Side-chain swaps in a minibinder for an NAD-dependent epimerase/dehydratase

The target is an NAD-dependent epimerase/dehydratase family protein from Gammaproteobacteria.

Target sequence: MEEIRSLVIGATGLVGGEILKIIKEKGGDVSLLSRSPLNNKSDDLKEYILNFNKIDEFNMPKFDHIYISIGTRLDTSELIYIKESKREKFIEVDYSFVINLAKKAFTAGAKSIAVVSAIGADKDSSNLYLQTKGKMEEEIKLIGYETVVIAQPGHLLGNRPNDKFRFEIPLMEFGAKLFEPLMVGPLKNLRFISAFKVGKAMFNFMNSNKKGIFKLKYEEFMNH

Starting binder sequence: MTKAEQKFLEKMYSILAQIEELFAKIEKNGGPDTEKGKKALEKQYQIFKAQAEKAYEEYKKEEQ

Modelled complex:
Amino acid sequence: MEEIRSLVIGATGLVGGEILKIIKEKGGDVSLLSRSPLNNKSDDLKEYILNFNKIDEFNMPKFDHIYISIGTRLDTSELIYIKESKREKFIEVDYSFVINLAKKAFTAGAKSIAVVSAIGADKDSSNLYLQTKGKMEEEIKLIGYETVVIAQPGHLLGNRPNDKFRFEIPLMEFGAKLFEPLMVGPLKNLRFISAFKVGKAMFNFMNSNKKGIFKLKYEEFMNH
Amino acid sequence: MTKAEQKFLEKMYSILAQIEELFAKIEKNGGPDTEKGKKALEKQYQIFKAQAEKAYEEYKKEEQ
């Protein structure tokens, strides 16, 4: 009986961290790939450290499941407009590195991939953030993975990397109180969602033994 | 996503960015749990609510 070998890329992010926890709680075989070590006390997890500009030099091991949750840290206003000086690096991280890692893992033998995108991702969008996520989604679908899971969350609830936990909860409650009553009908997919529910749904779809392309939105996150 | 839905999403992010700025200011003045912090939040809530409702009405008009 062969055990599923999983790779998590971007475990320092909200969703990637939740996916790592879920796989560990299930007793799964999980490895990490990151640009810098997580911390000294991580225990016995297999961790690969890689400069993403040198992906071609990396000898990728064979994994069965690939989870990619890397992305540029953007302020909320930057989701509307990314200033010109940041655009090249944003595209490099959120598109180029994602695609190159996904192709590398596929060539090494991976059959299933899950990626974190965004609600409203569209390769033809006038919004660069949404356009870049949409282009990433289209390229992932063309690589040849048997199973492709694309998570399109709305606004993520949870500890933000550059926010202190001291005021995160009151801020989220304030924002949710304002907007959730307006998110009816077609706007239901814009609702705030926990990183845990996103990560759990991605894990469950990856482990469902189904083949094909699965786009996950609010309803899928809430039902898994 | 429709063009109207994208406009609403971007308005939501604009308002959320303003809320983040408010919380940063409140932190410098003792935090959201103080009397001054609570009053600042209550004062601004109605302003943000009006902006959010206006964005929703614009979305509804454009969807027609």

All structures and outcomes here are computed predictions, not measurements of binding.

The first mutant changes the binder from P to E at position 32, E to I at position 53 and Y to S at position 59. The modelled interface deteriorates. In the binder's second helix, Y59 rests against target L187, and the small serine loses that contact, a plausible cause. Loop position 32 still meets target F167, and position 53 still only grazes target L182. The starting design is kept.

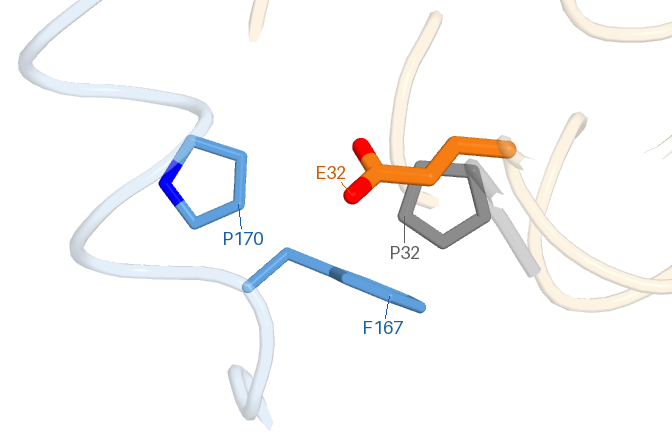
P to E at binder position 32, with the old side chain gray, the new one orange, and target F167 and P170 blue. The close-ups each come from a single predicted structure, whose polar contacts are dashed; the text follows the consensus of the predictions, so the two can differ.

The next mutant alters the first helix: E to K at position 10, Y to F at position 13 and E to R at position 20. The modelled interface deteriorates sharply. The hydrogen bonds from binder E10 to target N127 and from binder E20 to target T76 disappear, and ring 13 trades target T76 for H155. R20 forms a salt bridge with target E168, apparently too little compensation.

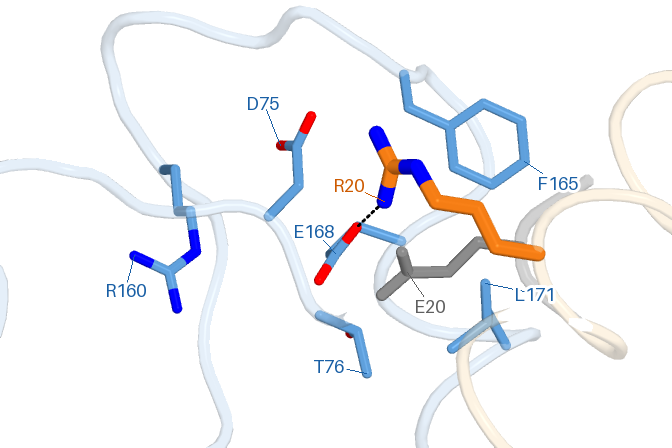
E to R at binder position 20, near target T76, F165, E168 and L171.

Combining F to L at position 8, E to R at position 20 and A to R at position 52 also brings a large deterioration. Binder L8 keeps target L187 but lets go of L190, while R52 bonds to the backbone of target L178. R20 again exchanges the bond to target T76 for the salt bridge. That repetition suggests glutamate suits this site better, though the swap is never tested alone.

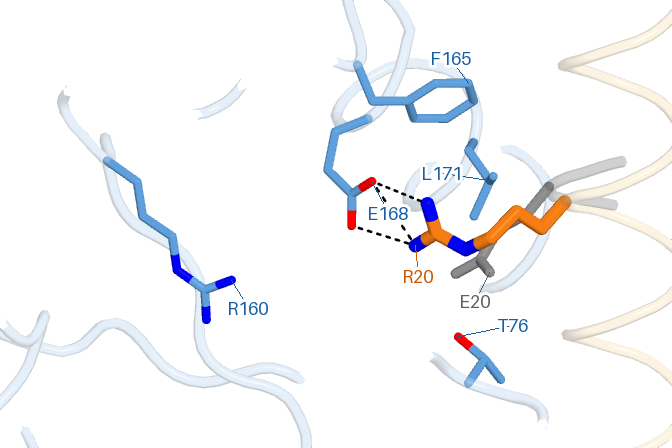
E to R at binder position 20, with target T76, R160, E168 and L171.

With L to T at position 41 and Y to W at position 59, the modelled interface holds about level. Both sit in the second helix, where T41 still reaches target F174, and W59 covers target P186 as well as L187. A different aromatic ring seems acceptable at 59, but neither swap is adopted.

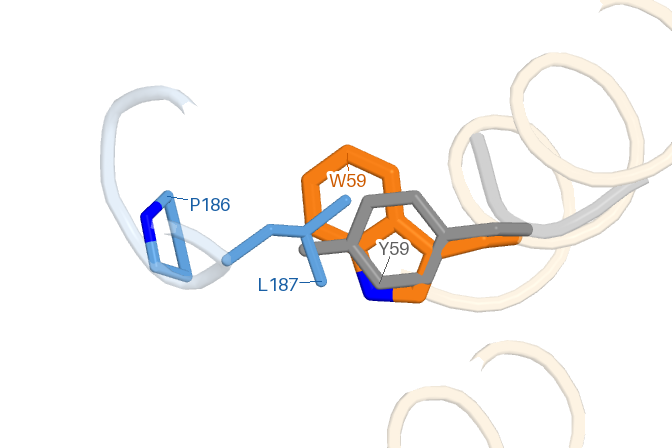
Y to W at binder position 59, beside target P186 and L187.

Next come L to M at position 9, A to G at position 17 and F to W at position 23. The modelled interface is essentially unchanged. Binder M9 keeps target L190 and adds L130, while W23 adds target F165 and F167, bonding to the latter's backbone. Glycine, lacking a side chain, gives up most of alanine's contact with target T76 and S77. Gains and losses may cancel, and the starting design stays.

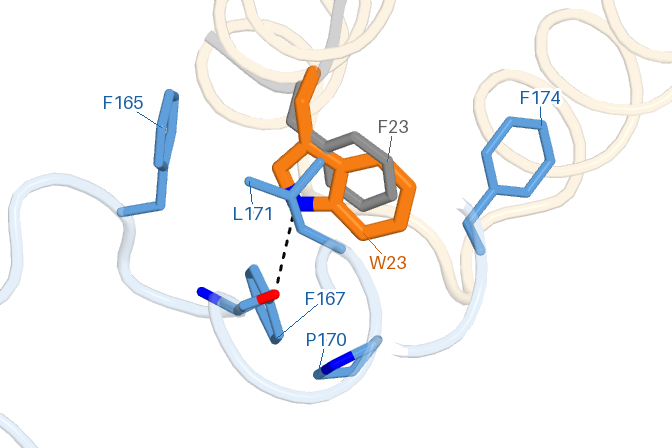
F to W at binder position 23, among target F165, F167, P170, L171 and F174.

Swapping G to Y at position 31 and F to V at position 48 makes the modelled interface deteriorate greatly. Binder F48 lies against target F174 and L178, whereas the shorter valine only brushes L178. The loop tyrosine finds no lasting partner. Lost coverage of the hydrophobic target helix is a likely explanation, although replacing a flexible glycine could also strain the loop.

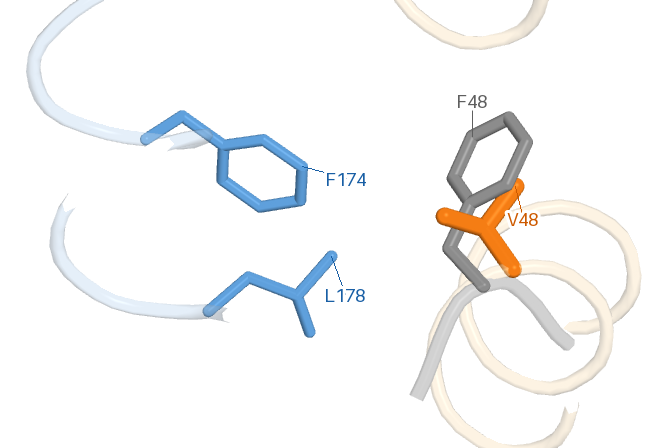
F to V at binder position 48, facing target F174 and L178.

Another mutant carries L to K at position 9 and P to K at position 32. The modelled interface deteriorates severely, and the binder cannot be placed reliably. Binder L9 and P32 originally meet target L190 and F167, respectively. Charges may be unwelcome beside these nonpolar groups, but there are no dependable new contacts to confirm it.

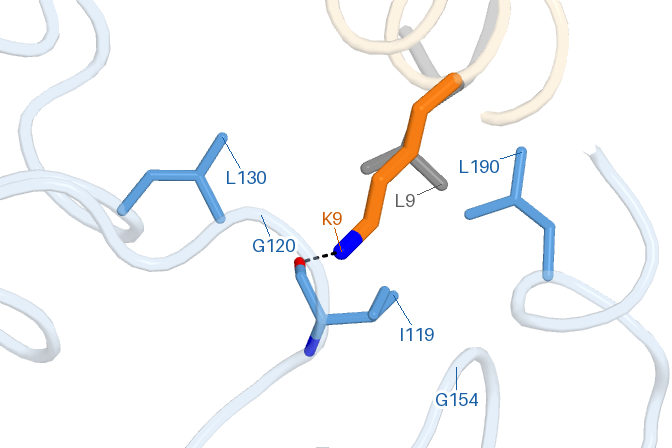
L to K at binder position 9, with target I119, L130 and L190.

The swaps M to L at position 1, E to A at position 20 and Y to E at position 56 produce another steep deterioration, again leaving the binder's placement uncertain. Alanine cannot reproduce the hydrogen bond to target T76, and glutamate puts a charge where tyrosine met target L182 and L187. Either could matter, as could disturbing the contact of binder M1 with target I119 and G120.

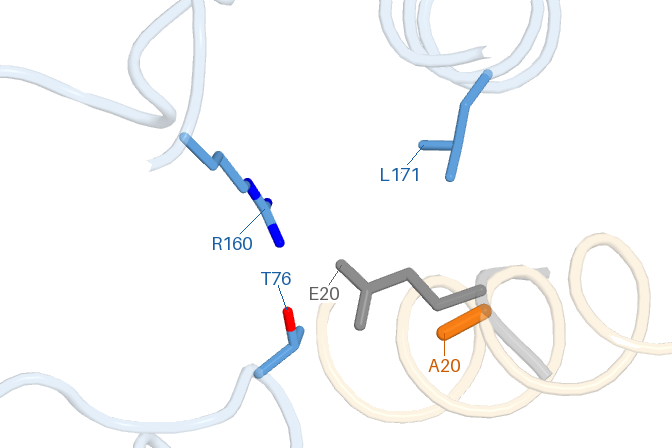
E to A at binder position 20, overlaid on the earlier design's pose, with target T76, R160 and L171.

The following mutant has E to F at position 10, Y to W at position 13 and L to M at position 16. The modelled interface improves. Binder F10 gives up the hydrogen bond to target N127 and lies against N127 and L130. The larger W13 retains target T76, L79 and I80 and extends to Y129 and L130. M16 keeps target F179 and F192, exchanging H155 for T76 and G175. Broader nonpolar contact may outweigh the lost hydrogen bonds, including those of binder Q6. All three swaps enter the best design so far.

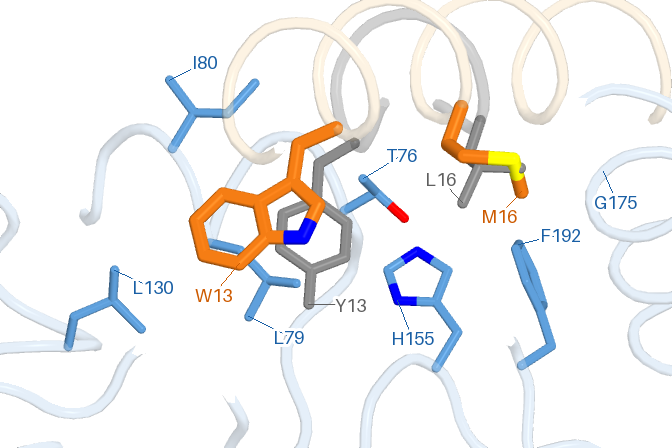
Y to W at binder position 13 and L to M at position 16, with target T76, L79, I80, L130, G175 and F192.

On that background come M to Y at position 12 and K to E at position 25, and the modelled interface improves again. Binder Y12 preserves the contacts with target F179 and M183 and adds a hydrogen bond to H155. A ring tipped with a hydroxyl suits such a mixed site. Position 25 has no consistent target partner before or after, so tyrosine is the likelier contributor, though it is not isolated. Both swaps are carried forward.

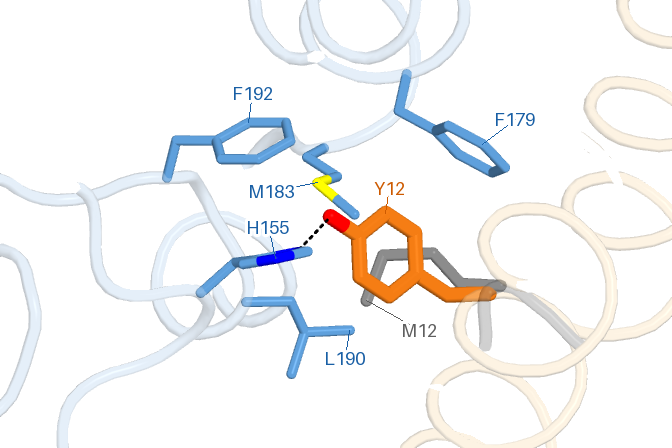
M to Y at binder position 12, near target H155, F179 and M183.

Adding M to H at position 1, F to V at position 23 and Y to Q at position 56 makes the modelled interface deteriorate sharply from the best design so far. Binder F23 spans target P170, L171 and F174, while valine merely skims L171. H1 loses target I119, and Q56 loses target L187 despite bonding to the L182 backbone. Each swap sheds hydrophobic contact, so each may contribute.

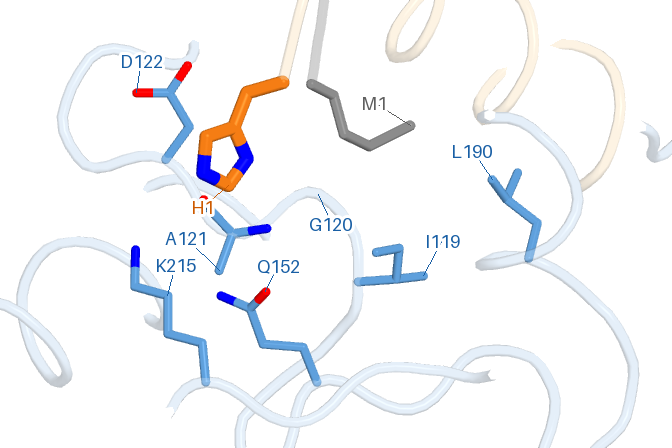
M to H at binder position 1, near target I119, G120 and D122.

With L to R at position 9 and E to R at position 27, the modelled interface deteriorates. Binder R9 keeps target L190, adds L130 and bonds to the I119 backbone, and R27 still meets target F167. However, binder F10 loses target L130 and W13 loses target Y129, so R9 may gain its contacts at its neighbors' expense.

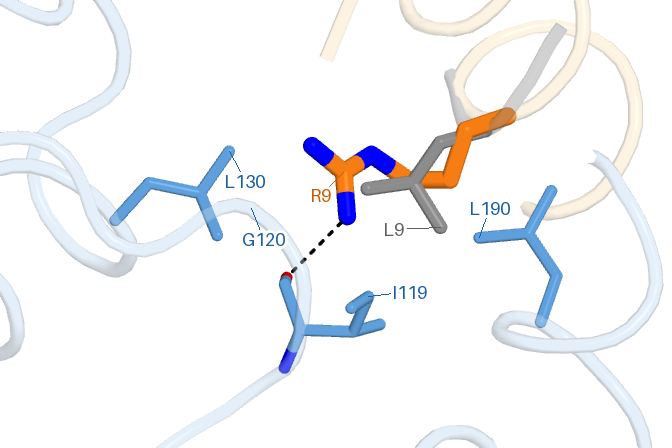
L to R at binder position 9, with target I119, G120, L130 and L190.

Pairing F to V at position 8 with Y to R at position 59 causes a severe deterioration, with no trustworthy placement of the binder. In the best design so far, F8 reaches across target F179, M183, L187 and L190, and Y59 also covers L187. A small valine and a charged arginine probably serve this greasy patch poorly.

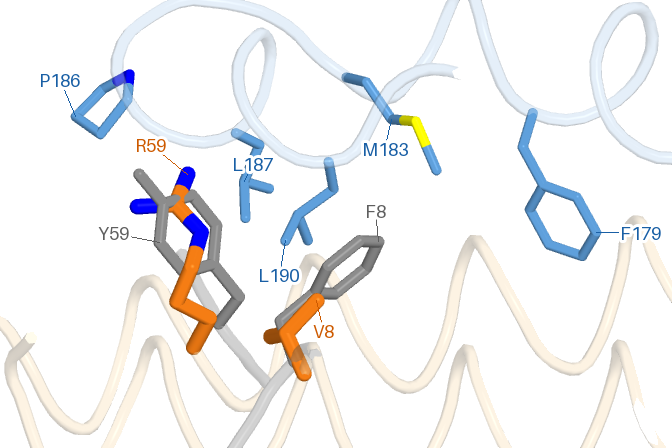
F to V at binder position 8 and Y to R at position 59, with target F179, M183, L187 and L190.

After L to F at position 9 and I to G at position 19, the modelled interface deteriorates greatly. Binder F9 adds target I119 and L130, but W13 again loses target Y129. G19 largely abandons isoleucine's contacts with target L171 and F174, and glycine tends to destabilize helices. A gap at 19, crowding at 9, or both could be responsible.

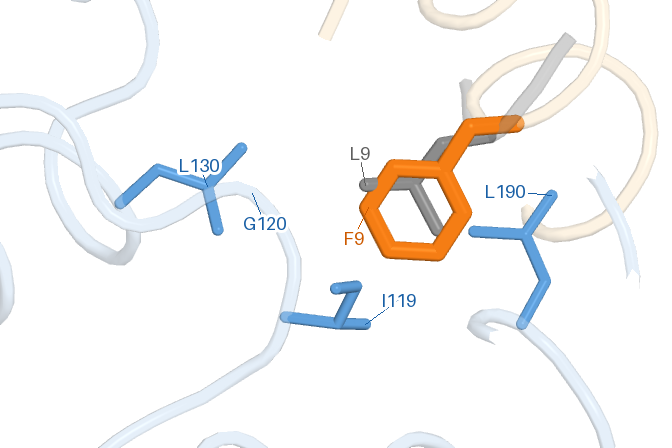
L to F at binder position 9, beside target I119, L130 and L190.

A mutant with Y to K at position 12, F to Q at position 23 and F to E at position 48 shows a large deterioration of the modelled interface. Binder K12 loses the bond to target H155, Q23 leaves target P170, L171 and F174, and E48 also loses F174. New bonds from K12 and Q23 to the target backbone seem a poor substitute for the aromatic rings.

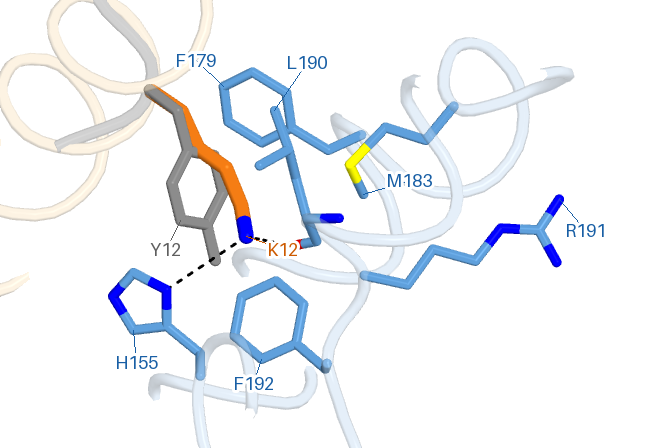
Y to K at binder position 12, with target H155, F179, M183, L190 and F192.

The best design overall carries E to F at position 10, M to Y at position 12, Y to W at position 13, L to M at position 16 and K to E at position 25.

Final binder sequence: MTKAEQKFLFKYWSIMAQIEELFAEIEKNGGPDTEKGKKALEKQYQIFKAQAEKAYEEYKKEEQ

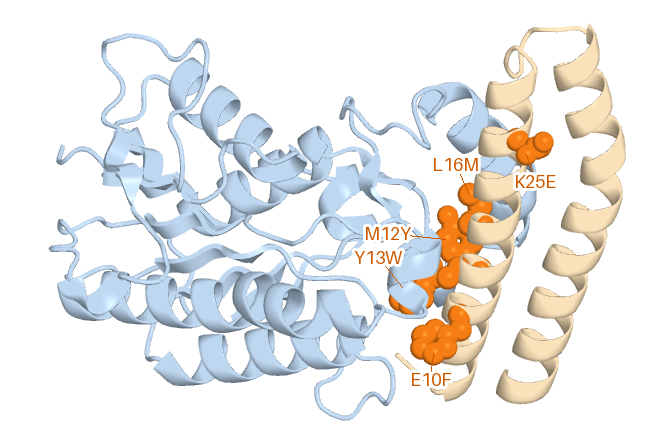
The final complex, with the target pale blue, the binder pale orange and the side chains that differ from the start as orange spheres.

The predictions favor a binder that covers the target's hydrophobic surface from P170 to L190 with large side chains: aromatic rings at binder positions 8, 23, 48, 56 and 59, and isoleucine at 19. They also favor F10, W13 and M16 as a group, with the rings reaching target L130, and a nonpolar leucine or methionine at 9. The preferred polar groups have specific partners, binder Y12 with target H155 and binder E20 with target T76.

Designs are predicted to fare worse when those hydrophobic anchors shrink or become polar, when position 9 takes a positive charge, or when E20 is replaced, even if new hydrogen bonds or salt bridges appear. Because every mutant combines swaps, these preferences for individual positions remain inferences.